# Side-chain swaps in a minibinder against a YaaL family protein

The target is a YaaL family protein from Lachnospiraceae.

Target sequence: MKPFQSFRDRELLREELQLRREIEQTRDAMDAARSRFEQAVDPMLIDCFIYELNAAQLKYQFLLRNFKKVRASAAGGHSQHSASRRKRP

Starting binder: PRWRRAERALASFGPEGEEIQRAFRRFADLLESGESDEASVRAARREFLEILEAINLERALRVLEEDDDD

The predicted pose of the binder on its target:
């Protein structure tokens, strides 16, 4: 067994699992904010819930981007096969 | 009484957000008028939320379909 590659593979899997949890939690938070917005009658609360829903959406997009990066690294072994850049003169 | 938090959030949509900003203004105007019935307010709230969710879905799909390395 190659401990170096095994360690990196385990680290990527741990990151993927963590991102999956955060994405699910963020979707749940968006659903909860939507439900509270639909039931709110106080204009001050409505103002806050719209803000909260938008903030959760931005976090969701950020997590999706990170998930894609981790998936690309795990799936191909290297999405960064061009990472060893040519040195410039 | 202003909708500071909501307006700030909707401004972050930029030019893509003209439709949602109009839907929000209609909803907010009904709430502020005090003369609108509950059914009209509920309908405007639903319309705003549906437009907001459609935009947010489109943004999420764009993230998933792009080959952006950032």
């Amino acid at each position: 067994m190659k401990p170096f590659q095994s360690f990196r593979d385990r680290e990527l899997l741990r990151e993927e699992l963590q991102l999956r949890r955060e994405i699910e939690q963020t979707r749940d938070a968006m659903d909860a904010a939507r439900s509270r917005f639909e039931q709110a009658v106080d204009p001050m609360l409505i103002d806050c819930f719209i803000y909260e829903l938008n903030a959760a959406q931005l976090k969701y997009q950020f997590l999706l981007r990170n998930f894609k990066k981790v998936r690309a690294s795990a799936a191909g072994g290297h999405s960064q096969h061009s990472a060893s850049r040519r040195k410039r003169p | 009484p202003r909708w500071r938090r909501a307006e700030r959030a909707l401004a972050s949509f930029g030019p893509e957000g003209e439709e949602i900003q109009r839907a929000f203004r209609r909803f907010a105007d009904l709430l502020e008028s005090g003369e609108s019935d509950e059914a009209s307010v509920r309908a405007a709230r639903r319309e705003f939320l549906e437009i907001l969710e459609a935009i947010n879905l489109e943004r999420a799909l764009r993230v998933l379909e792009e080959d952006d390395d950032d």

All structures and binding effects here are computed, and only experiments could confirm them.

## Isoleucine in place of Val63

Problem: With the starting design as the current lead, what does isoleucine in place of Val63 do in the binder's third helix?

Solution: Predicted affinity falls. Isoleucine keeps valine's contacts with target Gln61, Leu64, Arg65 and Lys68, but binder Leu52 and Leu64 lose theirs. The extra bulk may nudge the helix out of position.

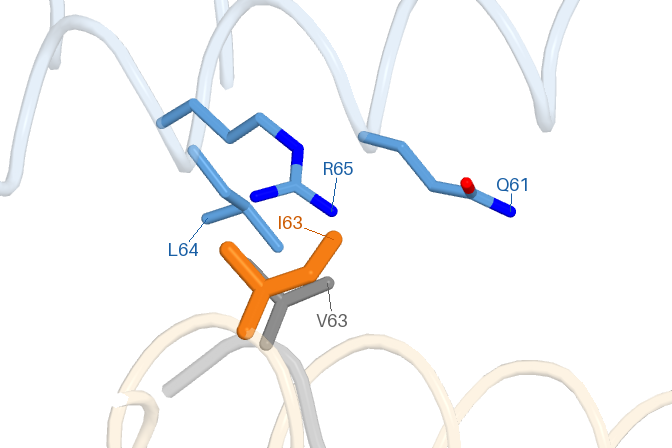
Isoleucine (orange) in place of binder Val63 (gray), with target Gln61, Leu64 and Arg65 in blue. The close-ups each come from a single predicted structure, whose polar contacts are dashed; only those that persist from model to model count as bonds in the text.

## Asparagine in place of Arg45

Problem: How does asparagine fare in place of the binder's third-helix Arg45?

Solution: The candidate is inferior by the score. Arginine hydrogen-bonds to the backbone of target Phe37 and Ala40 and rests against Phe37 and Glu38. Asparagine retains only the Phe37 packing, probably because it is too short to reach that backbone.

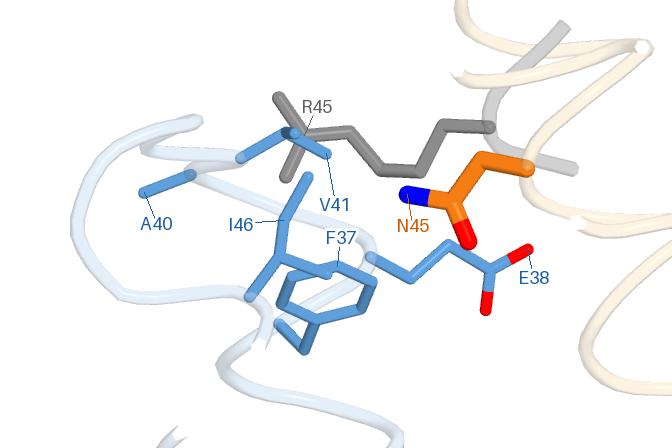
Asparagine in place of binder Arg45, with target Phe37, Glu38 and Ala40.

## Tyrosine in place of Trp3

Problem: What follows from tyrosine in place of Trp3, in the binder's opening loop?

Solution: Predicted affinity holds about steady, and the swap is not kept. Tyrosine still covers target Pro43 and Ile46, though both it and binder Arg5 lack the earlier packing against target Asp47. A smaller aromatic ring seems sufficient for this nonpolar patch.

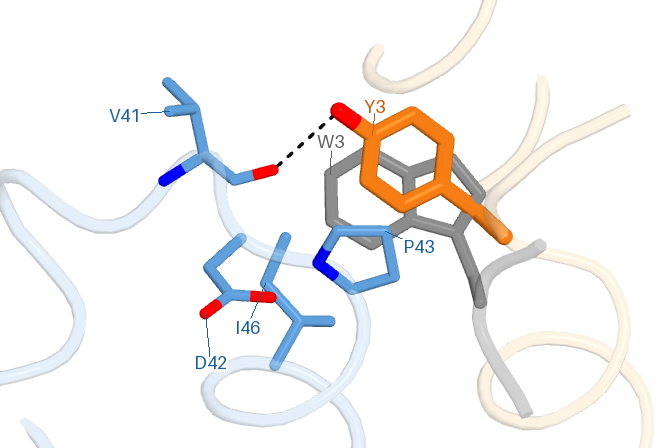
Tyrosine in place of binder Trp3, the old binder overlaid on the new pose, with target Pro43 and Ile46.

## Glutamate in place of Leu64

Problem: What happens with glutamate in place of Leu64, late in the binder's third helix?

Solution: This candidate is far less likely to bind, by the model. The leucine meets target Leu64, and its backbone hydrogen-bonds to target Lys68. With glutamate, no reliable bound structure emerges, so the cost of putting a charge beside a hydrophobic side chain is only a plausible explanation.

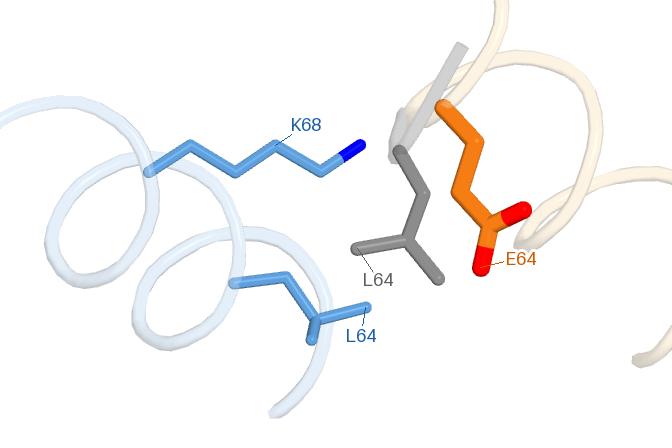
Glutamate in place of binder Leu64, with target Leu64 and Lys68.

## Lysine in place of Arg45

Problem: How does lysine in place of Arg45 affect the binder's third helix?

Solution: The score is about level, so arginine stays. Lysine preserves the hydrogen bonds to the backbone of target Phe37 and Ala40 and adds one at Glu38, while binder Phe24 and Leu64 give up contacts. Set beside asparagine, this suggests that a long, positively charged donor suits the site.

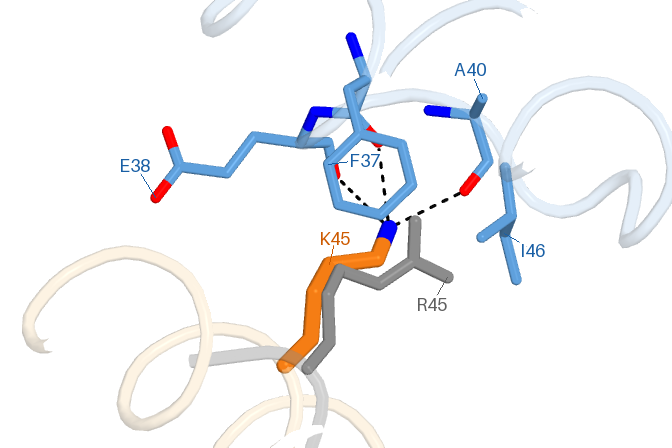
Lysine in place of binder Arg45, with target Phe37, Glu38 and Ala40.

## Tryptophan in place of Leu64

Problem: What does tryptophan do in place of the binder's third-helix Leu64?

Solution: The calculation disfavors it. The large ring keeps leucine's contacts and also spreads onto target Phe67 and Lys68. These contacts do not explain the decline, but they show that touching more surface need not help.

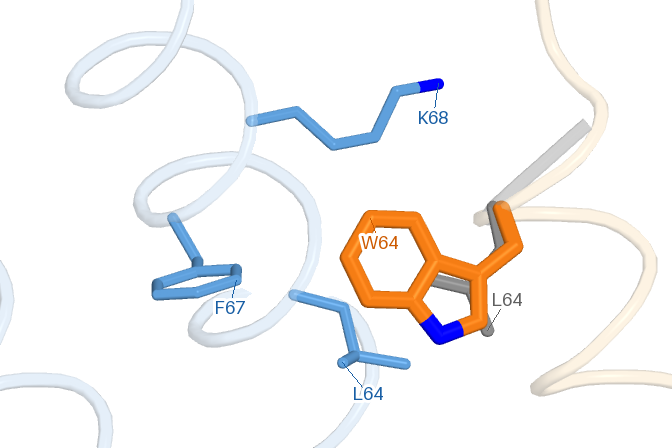
Tryptophan in place of binder Leu64, with target Leu64, Phe67 and Lys68.

## Histidine in place of Trp3

Problem: How does the binder fare with histidine in place of Trp3 in its opening loop?

Solution: Binding becomes less likely, by the model. Histidine holds target Pro43 and Ile46 and loses Asp47, much as tyrosine does, so contacts alone cannot separate them. Its smaller, more polar ring may cover the patch less well.

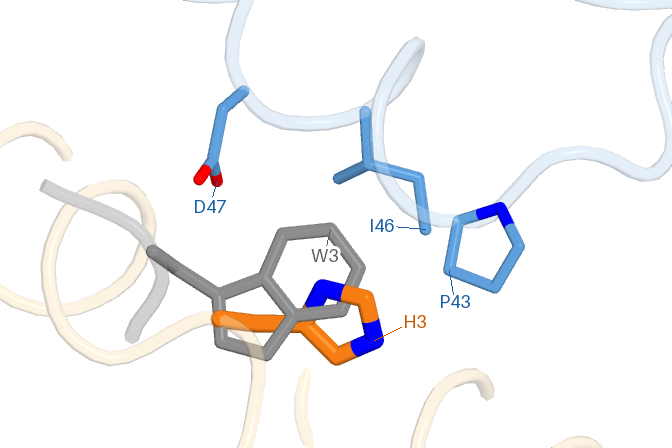
Histidine in place of binder Trp3, with target Pro43, Ile46 and Asp47.

## Asparagine in place of Asp70

Problem: What comes of asparagine in place of Asp70, in the binder's tail?

Solution: The calculation has no clear preference, and the current lead stands. Aspartate only grazes target Lys69, and asparagine finds no lasting partner. Binder Ala60 and Leu64 lose packing, yet this peripheral charge appears to matter little.

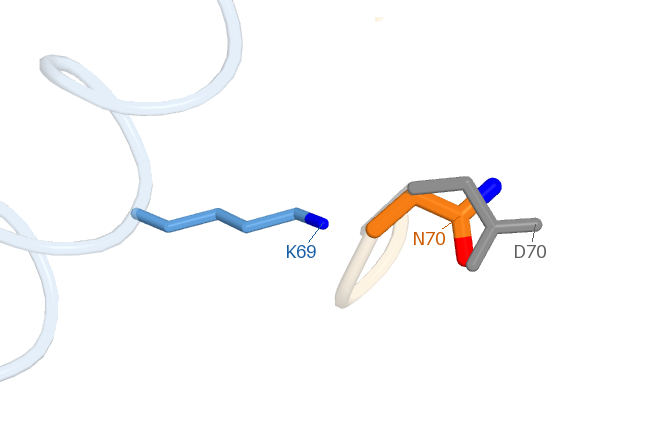
Asparagine in place of binder Asp70, with target Lys69.

## Methionine in place of Leu49

Problem: What is the effect of methionine in place of Leu49, in the binder's third helix?

Solution: Predicted affinity is essentially unchanged, so leucine remains. Both side chains lie against target Arg34 and Phe37, with methionine trading target Glu38 for target Phe49. One medium-sized hydrophobic residue seems to serve as well as the other.

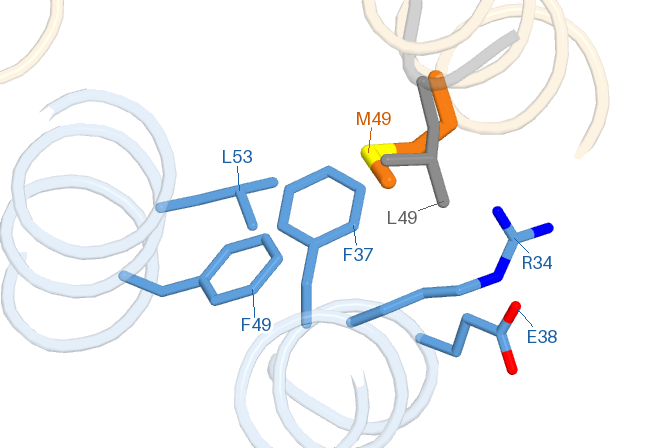
Methionine in place of binder Leu49, with target Arg34, Phe37, Glu38 and Phe49.

## Tyrosine in place of Phe24

Problem: How does tyrosine in place of Phe24 fare in the binder's second helix?

Solution: The candidate roughly ties by the score and is set aside. The ring stays on target Ile50 and reaches Ile46, and its hydroxyl hydrogen-bonds to target Asp47. That bond may only repay the cost of taking the hydroxyl out of water.

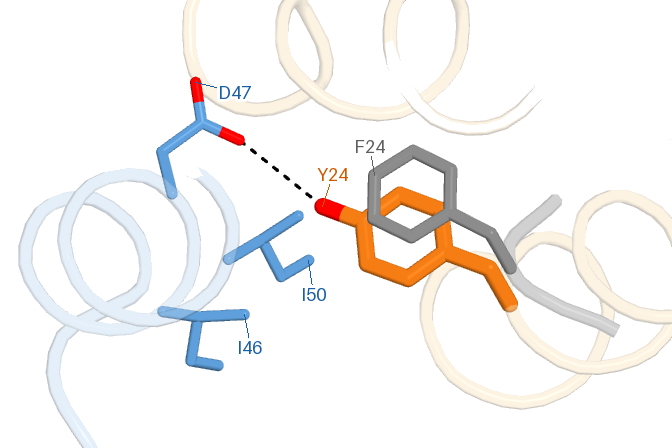
Tyrosine in place of binder Phe24, with target Ile46, Asp47 and Ile50.

## Tyrosine in place of Leu52

Problem: What happens with tyrosine in place of Leu52, midway along the binder's third helix?

Solution: Predicted affinity rises, and this candidate becomes the current lead. Leucine touches only target Leu53. Tyrosine keeps that contact, extends to target Gln57, and hydrogen-bonds to the side chain of target Asn54 and the backbone of Leu53 and Asn54.

A ring with a polar tip probably suits this mix of nonpolar and polar groups. The gain comes despite losses elsewhere, including the backbone hydrogen bond from binder Asn56 to target Gln57.

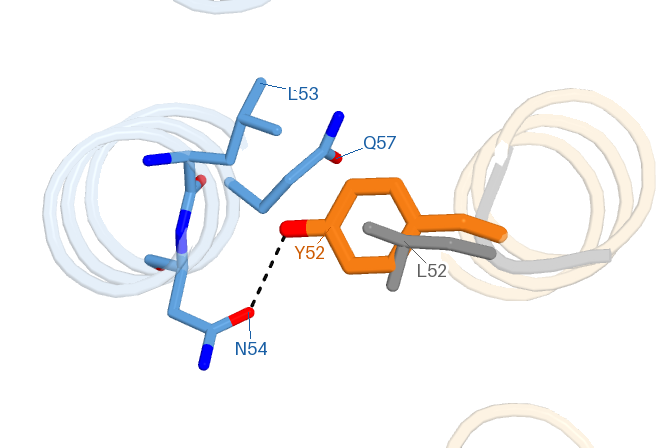
Tyrosine in place of binder Leu52, with target Leu53, Asn54 and Gln57.

## Serine in place of Arg59

Problem: With Tyr52 carried forward, what does serine do in place of the binder's third-helix Arg59?

Solution: By the score, it is inferior to the current lead. Either residue merely brushes target Gln61, so local contacts offer no explanation. The distant binder Arg5 loses its backbone hydrogen bond to target Asp47, and serine's weaker tendency to form helices may also contribute.

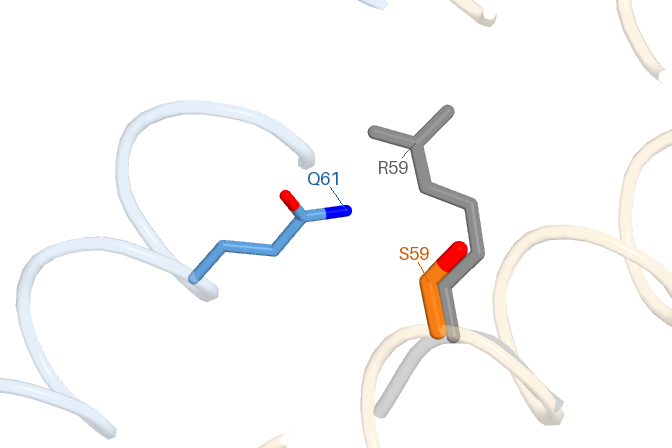
Serine in place of binder Arg59, the old binder overlaid on the new pose, with target Gln61.

## Isoleucine in place of Leu64

Problem: How does isoleucine fare in place of the binder's third-helix Leu64?

Solution: The model finds binding about as likely, and leucine is retained. In this background, either residue hydrogen-bonds through its backbone to target Lys68. Given the glutamate and tryptophan results, the position seems to prefer moderate size and no charge.

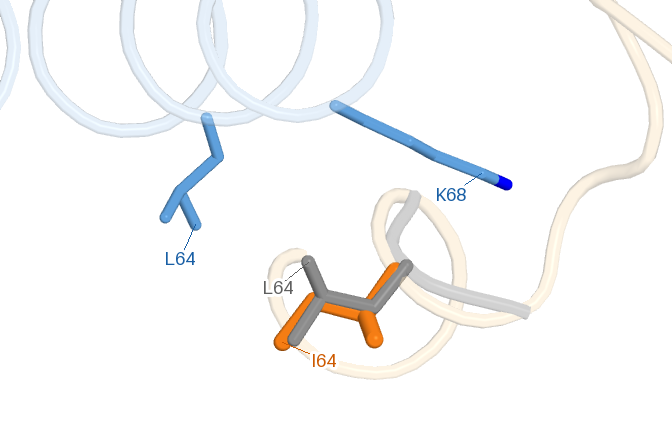
Isoleucine in place of binder Leu64, with target Leu64 and Lys68.

## Tyrosine in place of Phe27

Problem: What follows from tyrosine in place of Phe27, in the binder's second helix?

Solution: Predicted affinity hardly moves, and the swap is dropped. Both rings sit against target Phe37 and Ile46, so the hydroxyl appears to add little. Elsewhere, binder Trp3 gains a hydrogen bond to the backbone of target Pro43, while binder Arg5 and Ala6 lose theirs to target Asp47.

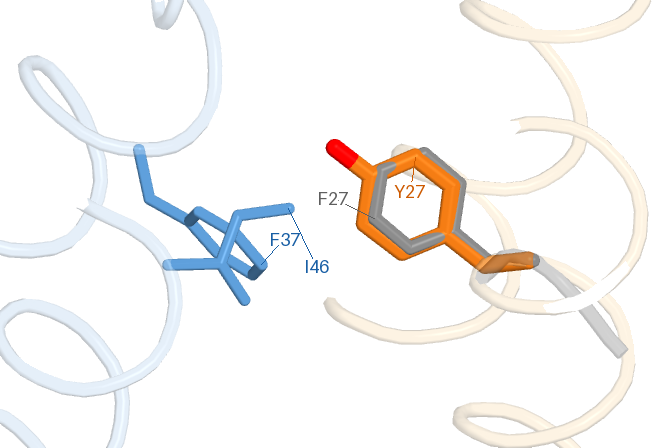
Tyrosine in place of binder Phe27, with target Phe37 and Ile46.

## Valine in place of Phe27

Problem: What does valine in place of Phe27 do at that same binder position?

Solution: This swap is disfavored by the calculation. Valine loses target Ile46 and scarcely reaches Phe37, and binder Arg45 loses its hydrogen bond to the Phe37 backbone. The short side chain probably leaves a gap that either aromatic ring fills.

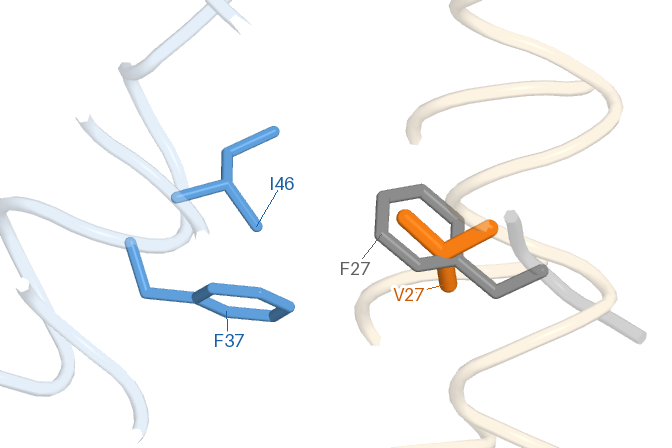
Valine in place of binder Phe27, with target Phe37 and Ile46.

## Asparagine in place of Ala60

Problem: What is the effect of asparagine in place of Ala60, in the binder's third helix?

Solution: The candidate is far superior by the score and becomes the current lead. Alanine meets only target Tyr60, whereas asparagine also reaches target Leu64 and hydrogen-bonds to target Gln61. The amide seems to supply both the reach and the polarity this spot can use.

Distant contacts shift too and may contribute. Binder Trp3 and Arg5 gain packing against target Asp47, while binder Tyr52 loses its bond to the backbone of target Leu53.

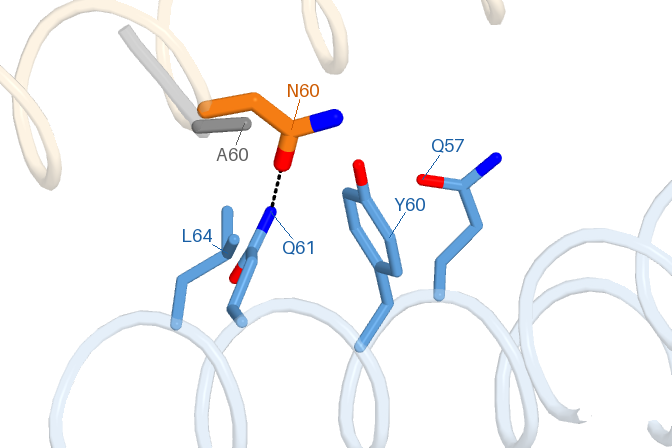
Asparagine in place of binder Ala60, with target Tyr60, Gln61 and Leu64.

## What this target wants from a binder

The best design overall carries tyrosine in place of Leu52 and asparagine in place of Ala60. Its predicted affinity is far above that of the start, and its interface is modelled with confidence.

Final binder: PRWRRAERALASFGPEGEEIQRAFRRFADLLESGESDEASVRAARREFLEIYEAINLERNLRVLEEDDDD

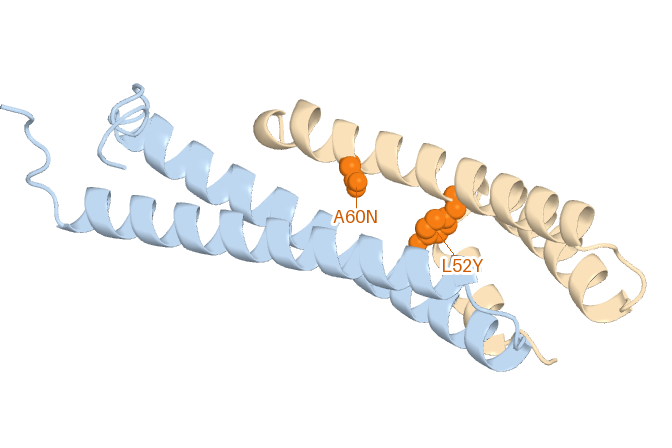
The final complex, with the target pale blue, the binder pale orange, and binder Tyr52 and Asn60 as orange spheres.

The predictions favor third-helix side chains that both pack and hydrogen-bond: binder Tyr52 at target Leu53 and Asn54, and binder Asn60 at target Tyr60, Gln61 and Leu64.

They also favor keeping hydrophobic cover over target Phe37, Pro43, Ile46 and Ile50. On the binder, that means tryptophan or tyrosine at 3, phenylalanine or tyrosine at 24 and 27, and leucine or methionine at 49. Binder position 45 suits arginine or lysine, which reach the target backbone, and position 64 suits leucine or isoleucine. Other modelled contacts remain untested by swaps, including binder Arg5 and Ala6 with target Asp47, binder Phe48 with target Phe37 and Ile50, and the salt bridge from binder Glu53 to target Arg34.

The calculations argue against shortening binder positions 27, 45 and 59, histidine at 3, isoleucine at 63, and tryptophan or especially glutamate at 64. An added contact or hydrogen bond does not by itself ensure higher predicted affinity.